Engineering an antibody Fv against bumblebee phospholipase A2

The target is phospholipase A2 from Bombus pensylvanicus, an enzyme that hydrolyzes phospholipids. Its site combines a largely hydrophobic helical face with neighboring loops and the N-terminus.

Target sequence: IIYPGTLWCGNGNIANGTNELGLWKETDACCRTHDMCPDIIEAHGSKHGLTNPADYTRLNCECDEEFRHCLHNSGDAVSAAFVGRTYFTILGTQCFRLDYPIVKCKVKSTILRECKEYEFDTNAPQKYQWFDVLSY

Starting Fv: VH: QVQLVQSGAEVKKPGASVKVSCKASGYLSDLDEINWMRQAPGQGLEWMGWILVENGITKYADKFQGRVTFTLDTSISTAYMELSRLRSDDTAVYYCARFDFITAGLDYWGQGTLVTVSS VL: DVVMTQSPLSLPVTLGQPASISCRSSQSLVIFKGLQLLHWYLQKPGQSPQLLIYKVSNRFSGVPDRFSGSGSGTDFTLKISRVEAEDVGVYYCMQSSFLNFTFGQGTKLEIK

Predicted structure:
């Protein structure tokens, strides 16, 4: 479903075209850009040597980080905070990117489980792997 | 575990304001969100809004928009709800509760504050 | 606002018998990635509400396993497999899927 006051925030979209936005224009534009992420792995799909175990689509970390940044800069502060905390903090998904292999999580959230900072093996070739998204 | 302790009962006249406090044991973290509800005598729960501890962003239920203000004093781990231009139908028990991001629900509630509005 | 409608509003039950409470939302509570933020609360006489079930079917800490939640979309159910005297009170469903949180009207469970 789509959040009231938006056309793009939620599952899919109900817009009549890529230029159409709902009442909360700045927040909805963030959702629209996020929905258009070019590098995704669908539910139970495989790409980049990874398999997505979730029942929903997971995205390249660049798309999720751009989404977070976009929401924090939105002039529709209430809707942005609500959408952001729901997606990043409550859902707590993972994203994927190419990086040096993870050795361990150096810093974890004390309340939430997400890893805030990773230690990498910079002597090994880079590979695609899963990363926790940061809470909003 | 976590306790929310609210200020005591109040009696107010129509047109006045009331400010109810809600003190958390320990201190409020950036991840906390405080919600306010009320319950008129013999009636159900009514959500009034929330405030985010991280940045003070508020959402008020439409019914209370313009009459209610939520504030925080994080130095003493206390949230406040102020309701102005009181009417007799504002007589209710007012509750604060913590929104927990893991459950995404209201896991711990204050004991309630009775506000009576009478002439 | 999303309207939450409970049924029944009054529920007299014989001790040891099952009880079932329905909660229906005016629109789907399914949000990002299938998340459904539908919760159940019990308000015992003279007490504050307490969380029983969160996210449709998860029991909160300390809640007996005779309580269970189910449902999806717009239709949700709380079940008590064997009612005990301590279960008396008013049960509320509540949704936090949207900006405005909303409660059902409440279901008063009584021992008959």
């Amino acid at each position: 479903i789509i959040y009231p006051g938006t056309l793009w925030c939620g599952n899919g979209n109900i817009a009549n075209g890529t230029n159409e936005l709902g009442l909360w224009k700045e927040t909805d534009a963030c959702c629209r850009t996020h929905d258009m992420c070019p590098d995704i792995i669908e539910a139970h799909g495989s790409k980049h040597g990874l398999t997505n175990p979730a029942d929903y689509t997971r995205l390249n970390c660049e798309c999720d980080e751009e989404f977070r940044h976009c929401l924090h800069n939105s002039g529709d502060a209430v809707s942005a905070a609500f959408v952001g905390r729901t997606y990043f903090t409550i859902l707590g998904t993972q994203c994927f990117r190419l990086d040096y292999p993870i050795v361990k999580c150096k810093v974890k959230s004390t309340i939430l489980r997400e890893c805030k900072e990773y230690e990498f093996d910079t002597n090994a070739p880079q590979k695609y792997q899963w990363f926790d998204v940061l809470s909003y | 575990q976590v306790q929310l302790v609210q200020s005591g009962a109040e009696v107010k006249k129509p047109g006045a304001s009331v400010k109810v406090s809600c003190k958390a044991s320990g201190y409020l973290s950036d991840l906390d969100e405080i919600n306010w509800m009320r319950q008129a005598p013999g009636q159900g729960l009514e959500w009034m809004g929330w405030i985010l501890v991280e940045n003070g962003i508020t959402k008020y239920a439409d019914k209370f928009q313009g009459r209610v203000t939520f504030t925080l004093d994080t130095s003493i781990s206390t949230a406040y709800m102020e309701l102005s231009r009181l009417r007799s139908d504002d007589t209710a028990v007012y509750y604060c509760a913590r929104f927990d991001f893991i459950t995404a629900g209201l896991d711990y509630w204050g004991q309630g504050t009775l506000v009576t509005v009478s002439s | 606002d999303v309207v939450m409608t409970q049924s029944p509003l009054s529920l007299p039950v014989t001790l040891g018998q099952p009880a079932s409470i329905s909660c229906r939302s005016s629109q789907s509570l399914v949000i990002f990635k299938g998340l459904q933020l539908l919760h159940w609360y019990l308000q015992k006489p003279g007490q504050s509400p307490q969380l029983l079930i969160y996210k449709v079917s998860n029991r909160f800490s300390g809640v007996p396993d005779r309580f269970s939640g189910s449902g999806s979309g717009t239709d949700f159910t709380l079940k008590i497999s064997r009612v005990e005297a301590e279960d008396v009170g008013v049960y509320y469903c509540m949704q936090s899927s949207f900006l405005n949180f909303t409660f059902g009207q409440g279901t008063k469970l009584e021992i008959k």

Numbering is sequential along each chain. Binder residues are labeled heavy or light, and unlabeled residues belong to the target. Initially, the heavy chain meets V78, R85, T89 and I90, while light CDR-L1 reaches Y3, Y87 and L91. Every structure and effect described here is computed by a predictive model, not measured. Each variant is compared with the parent, the best design so far.

1. The first variant is heavy E33Q + light F32L + light L37W. Heavy E33 forms a salt bridge with R85, light F32 nestles among Y3, G10, T86 and Y87, and light L37 touches I90. The combination seems unfavorable to predicted binding. The pose shifts, light L32 moves to W8 and L91, and the salt bridge becomes a hydrogen bond. Lost aromatic packing may contribute.

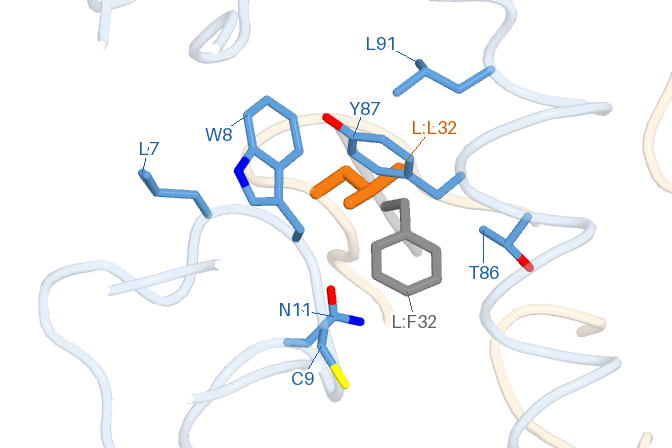
Light F32L is shown near W8, Y87 and L91, with the old side chain gray, the new one orange and target residues blue. Here and below, any dashes link polar atoms that lie close in one sampled model; some don't hold up in repeat predictions, and the text doesn't count them.

2. Heavy F99G + heavy A104Y changes two CDR-H3 residues that rest against I90. Introduced into this binder, the pair is a large setback for modelled binding. The tyrosine reaches F82, R85 and I90, but the glycine makes no stable contact. Glycine may loosen the loop, or tyrosine may crowd it.

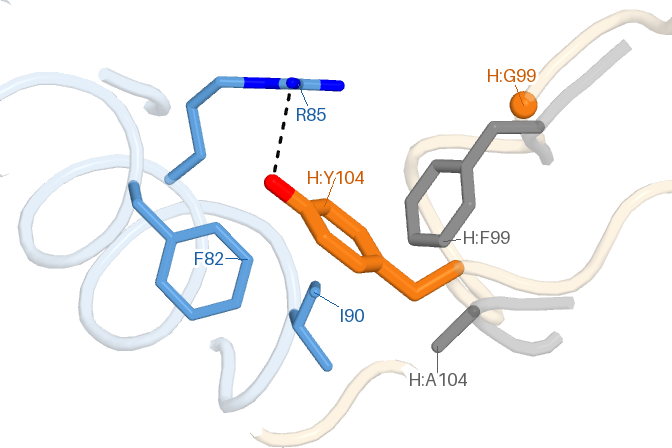
Heavy A104Y + heavy F99G is shown with F82, R85 and I90.

3. Heavy W50M + light S28V + light I31E replaces a tryptophan lying on V78, a serine grazing I1 and an isoleucine grazing N11 and T86. Under these edits, predicted affinity falls sharply. No reliable pose emerges, so contacts cannot explain the result.

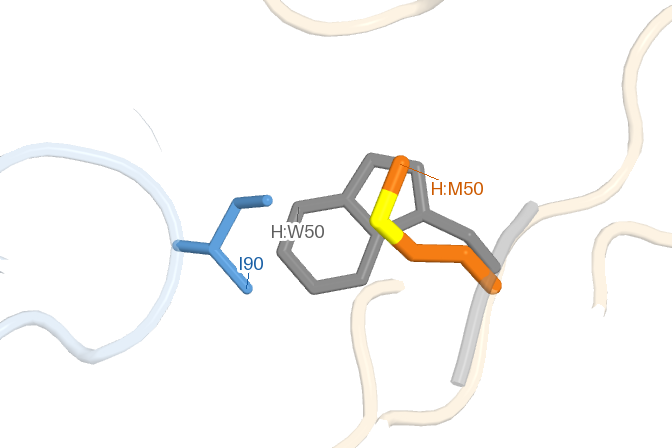
Heavy W50M is shown near I90, with the old binder laid onto the new pose.

4. Light I31V shortens the CDR-L1 residue that brushes N11 and T86. It seems slightly favorable to predicted binding, and this variant becomes the parent. The valine still skims T86, while heavy W50 gains F82 and light F32 loses some packing. The benefit is probably indirect.

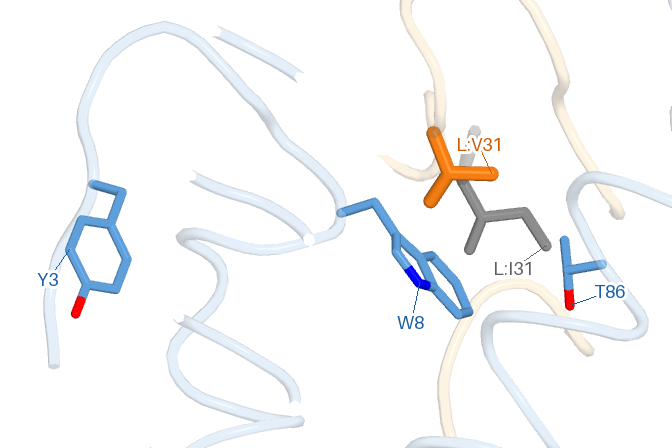
Light I31V is shown with Y3, W8 and T86.

5. Light S97V alters a CDR-L3 serine at the edge of F82. The edit is a setback for computed binding. Valine only skirts I1, Y3 and F82, while heavy W50 loses F82 and light F32 loses T86. A bulkier side chain here may disturb its neighbors' packing.

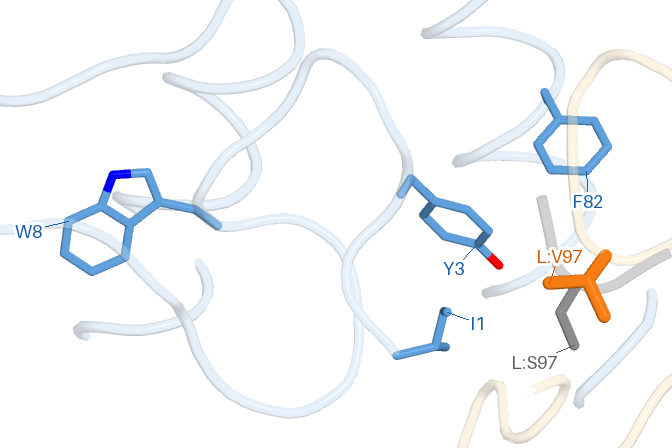
Light S97V is shown with I1, Y3, W8 and F82.

6. Heavy E33S + heavy F99Q + light F98H replaces residues that respectively pair with R85, lean on I90 and graze F82. Predicted affinity moves upward, and all three edits carry forward. Heavy Q99 hydrogen-bonds to R85 through both side chain and backbone, light H98 meets I1 and P4, and the CDR-L1 backbone bonds to I1. Neutral hydrogen bonds apparently can stand in for the salt bridge, though no edit earns credit alone.

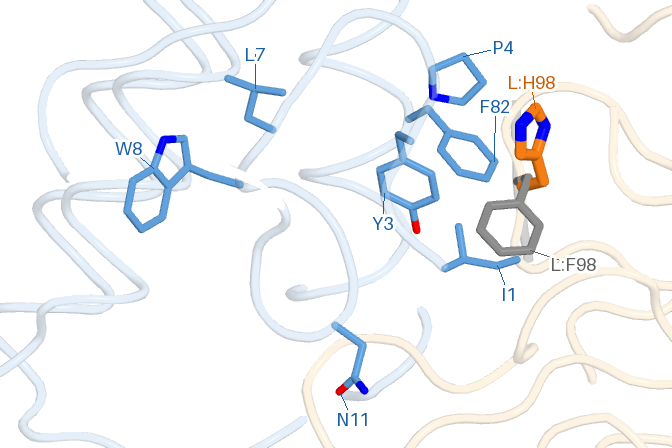
Light F98H is shown with I1, Y3, P4 and F82.

7. In light K33G + light S97A + light H98Y, the first two original residues bond through their backbones to N11 and Y3, and the histidine touches I1 and P4. The set seems inconsequential for predicted binding, so the parent stays. In a shifted pose, the tyrosine finds L7 and W8, and heavy K59 pairs with E20, perhaps offsetting lost backbone bonds to I1.

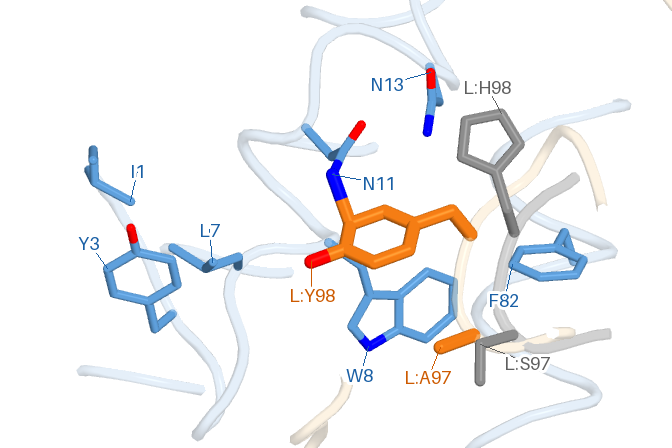
Light H98Y + light S97A is shown with L7, W8, N11 and N13.

8. Light F32V + light G34M replaces the phenylalanine lying against T86 and Y87 and a glycine near D55 and Y56. The pair is a setback for modelled binding. Valine turns to Y3, Y56 and L91, methionine meets D55, and backbone bonds to G10 and I1 disappear. Valine is probably too small to replace the ring.

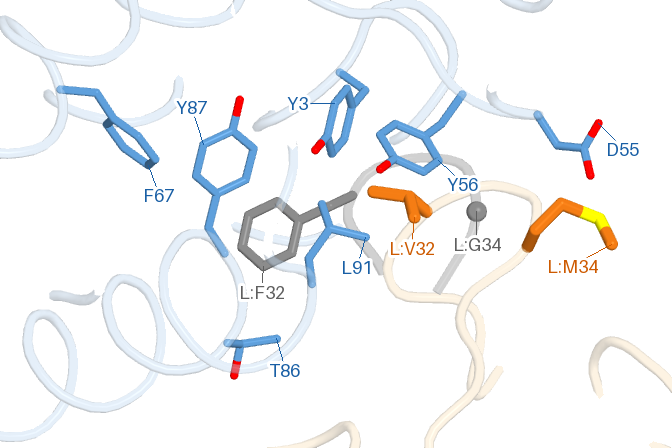
Light F32V + light G34M is shown with Y3, D55, Y56 and L91.

9. Heavy F101M + light S96F + light S97Y changes a ring touching T89, I111 and L112, a serine near F82 and a serine whose backbone bonds to Y3. Expected affinity drops steeply. Both new rings reach F82 and methionine keeps T89 and L112, but heavy Q99 loses its bonds to R85. Added bulk may displace this polar anchor.

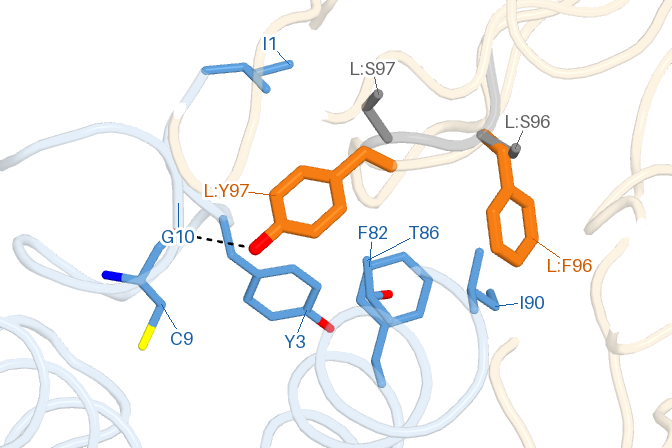
Light S97Y + light S96F is shown with Y3, C9, F82 and T86.

10. Light Q27K + light S97L replaces a glutamine brushing I1 and the serine bonded to Y3. The pair seems unfavorable to predicted binding. Leucine settles on W8, lysine hardly reaches G12, and CDR-L1 loses its backbone bonds to I1. Light position 97 again appears intolerant of bulk.

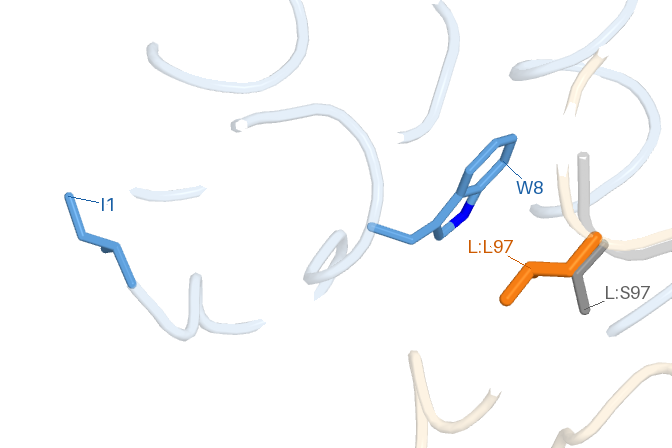
Light S97L is shown with I1 and W8.

11. Heavy Y27W + light L35N alters a tyrosine grazing I111 and a leucine resting on L91. Together they are a setback for computed binding. Both contacts persist, but heavy L31 loses L112 and light V31 loses Y3. Polar asparagine is plausibly a poorer partner for hydrophobic L91.

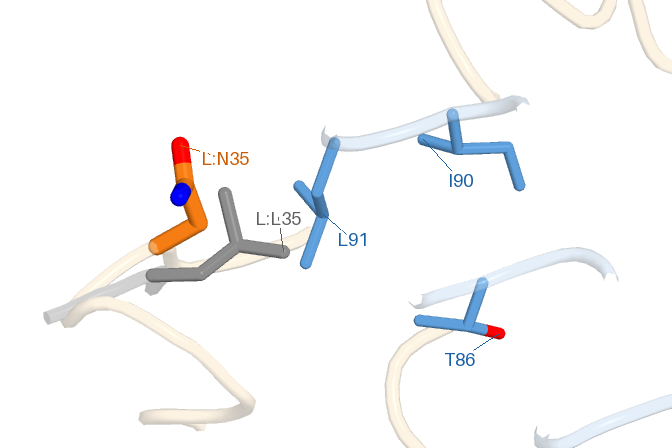
Light L35N is shown with T86, I90 and L91.

12. Heavy D32L + heavy S33W changes two CDR-H1 residues on the fringe of R85. Predicted affinity moves slightly downward. Tryptophan covers F82 and R85, and heavy E54 gains a salt bridge to R85, but heavy Q99 loses its bonds there. The new contacts seem not quite to repay that loss.

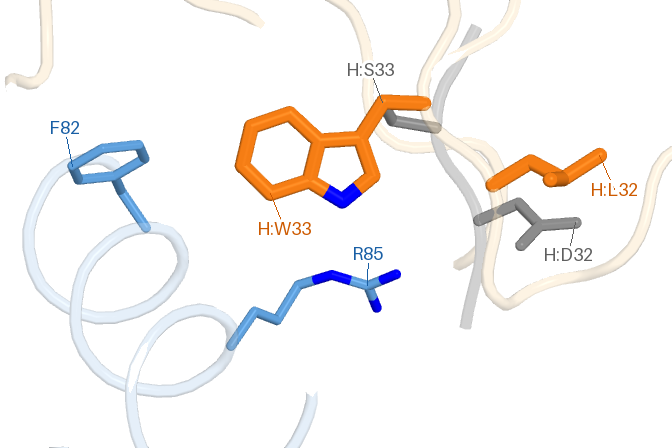
Heavy S33W + heavy D32L is shown with F82 and R85.

13. Heavy L31K + heavy F101P replaces two residues that share T89 and L112, with the leucine also touching S135 and the ring I111. The pair seems favorable to predicted binding, giving a new parent. Lysine retains T89 and a backbone bond to R85, proline keeps T89 and L112, and light K33 regains Y56 and T57. Proline may stiffen CDR-H3 and lysine may suit an exposed edge, but their effects are not separated.

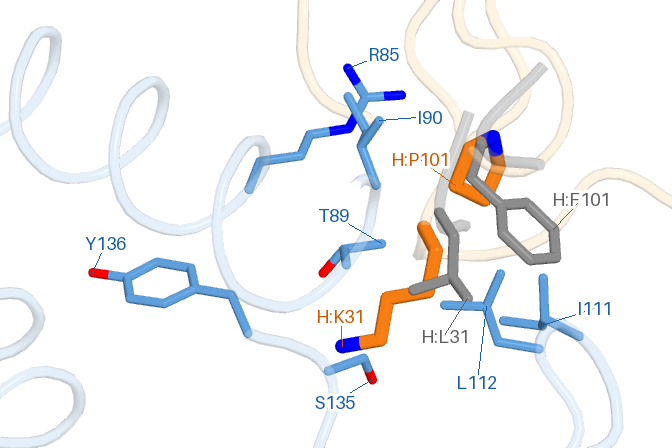
Heavy L31K + heavy F101P is shown with R85, T89 and L112.

14. Light F32W + light L37I changes the ring enclosed by Y3, V83, T86 and Y87 and the leucine on I90. This is a setback for modelled binding. Tryptophan keeps the same partners, whereas isoleucine only skims T86 and I90. Weaker packing on I90 or a tight fit for the larger ring could be responsible.

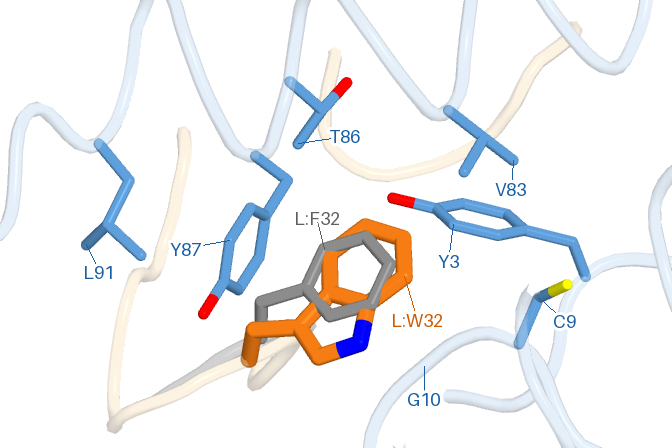
Light F32W is shown with Y3, V83, T86 and Y87.

15. Heavy P101Y + light V31I replaces the proline on T89 and L112 and the valine on I1 and Y3. Predicted affinity hardly moves, and the parent is retained. The pose shifts, with tyrosine on T89 and I111 and isoleucine on I2 and P4, apparently an even exchange of packing.

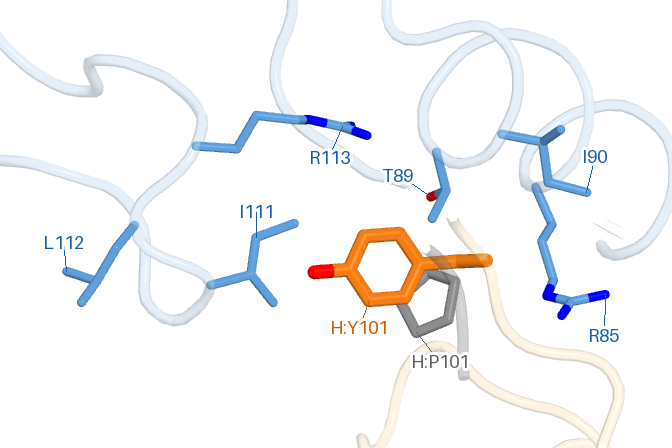
Heavy P101Y is shown with T89, I111 and L112.

16. Light S28L + light V30R + light V31W alters three residues around I1, including light V30, which bonds to its backbone. The set seems inconsequential for computed binding and is not kept. Arginine lies against L7, while tryptophan reaches W8, F82, V83 and T86. Light F32 gives up V83 and T86, so one ring may simply substitute for another.

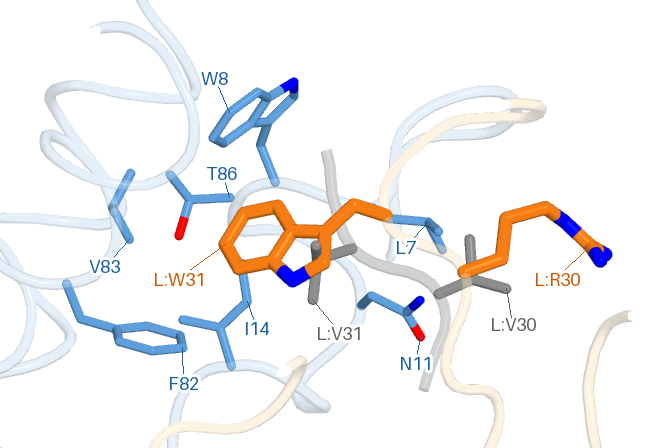
Light V31W + light V30R is shown with L7, W8, F82 and T86.

17. Light S28F + light H98Q replaces a serine brushing I1 and the histidine on I1 and P4. The change is neutral for predicted binding, so the parent stands. Light F28 bonds to the I1 backbone and glutamine to that of I2, but light K33 loses Y56 and T57, which may cancel the gain.

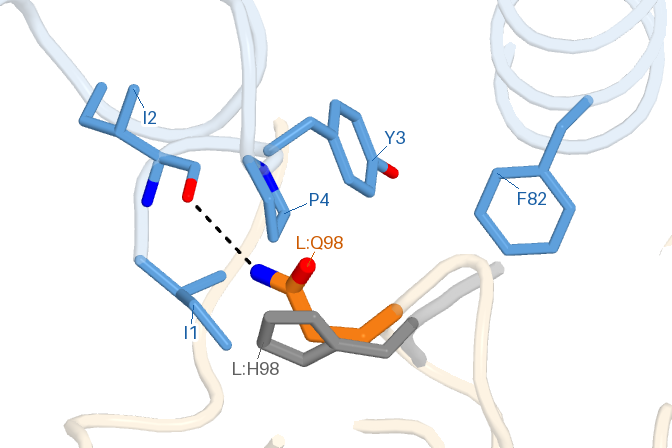
Light H98Q is shown with I1, I2, Y3 and P4.

The best design is variant 13, predicted to bind far better than the start and modelled with a confident interface. It carries heavy L31K + heavy E33S + heavy F99Q + heavy F101P + light I31V + light F98H.

Final Fv: VH: QVQLVQSGAEVKKPGASVKVSCKASGYLSDKDSINWMRQAPGQGLEWMGWILVENGITKYADKFQGRVTFTLDTSISTAYMELSRLRSDDTAVYYCARQDPITAGLDYWGQGTLVTVSS VL: DVVMTQSPLSLPVTLGQPASISCRSSQSLVVFKGLQLLHWYLQKPGQSPQLLIYKVSNRFSGVPDRFSGSGSGTDFTLKISRVEAEDVGVYYCMQSSHLNFTFGQGTKLEIK

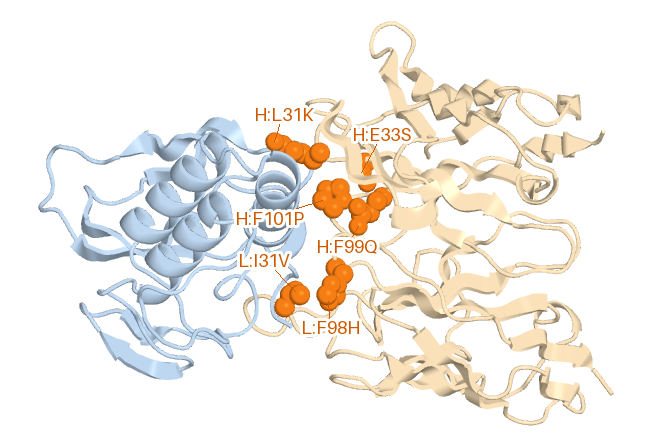
The final complex is shown with the target pale blue, the binder pale orange and side chains that differ from the start as orange spheres.

The predictions favor hydrogen bonds to R85, supplied by glutamine at heavy 99 and the backbone of heavy 31, amid hydrophobic cover of the helix. Phenylalanine suits light 32, between Y3 and Y87, and leucines at light 35 and 37 suit L91 and I90. Heavy W50, light L99 and light F101 surround F82, while compact proline at heavy 101 suffices for T89 and L112. Light V30, light V31 and light H98 hold the target's N-terminus, although other arrangements there fare about equally.

The predictions disfavor anything larger than serine or alanine at light 97. With less certainty, because the edits come in groups, they also disfavor replacing light F32, light L35 or light L37, and adding bulk that pulls heavy Q99 away from R85. A larger side chain that adds contacts often costs others elsewhere.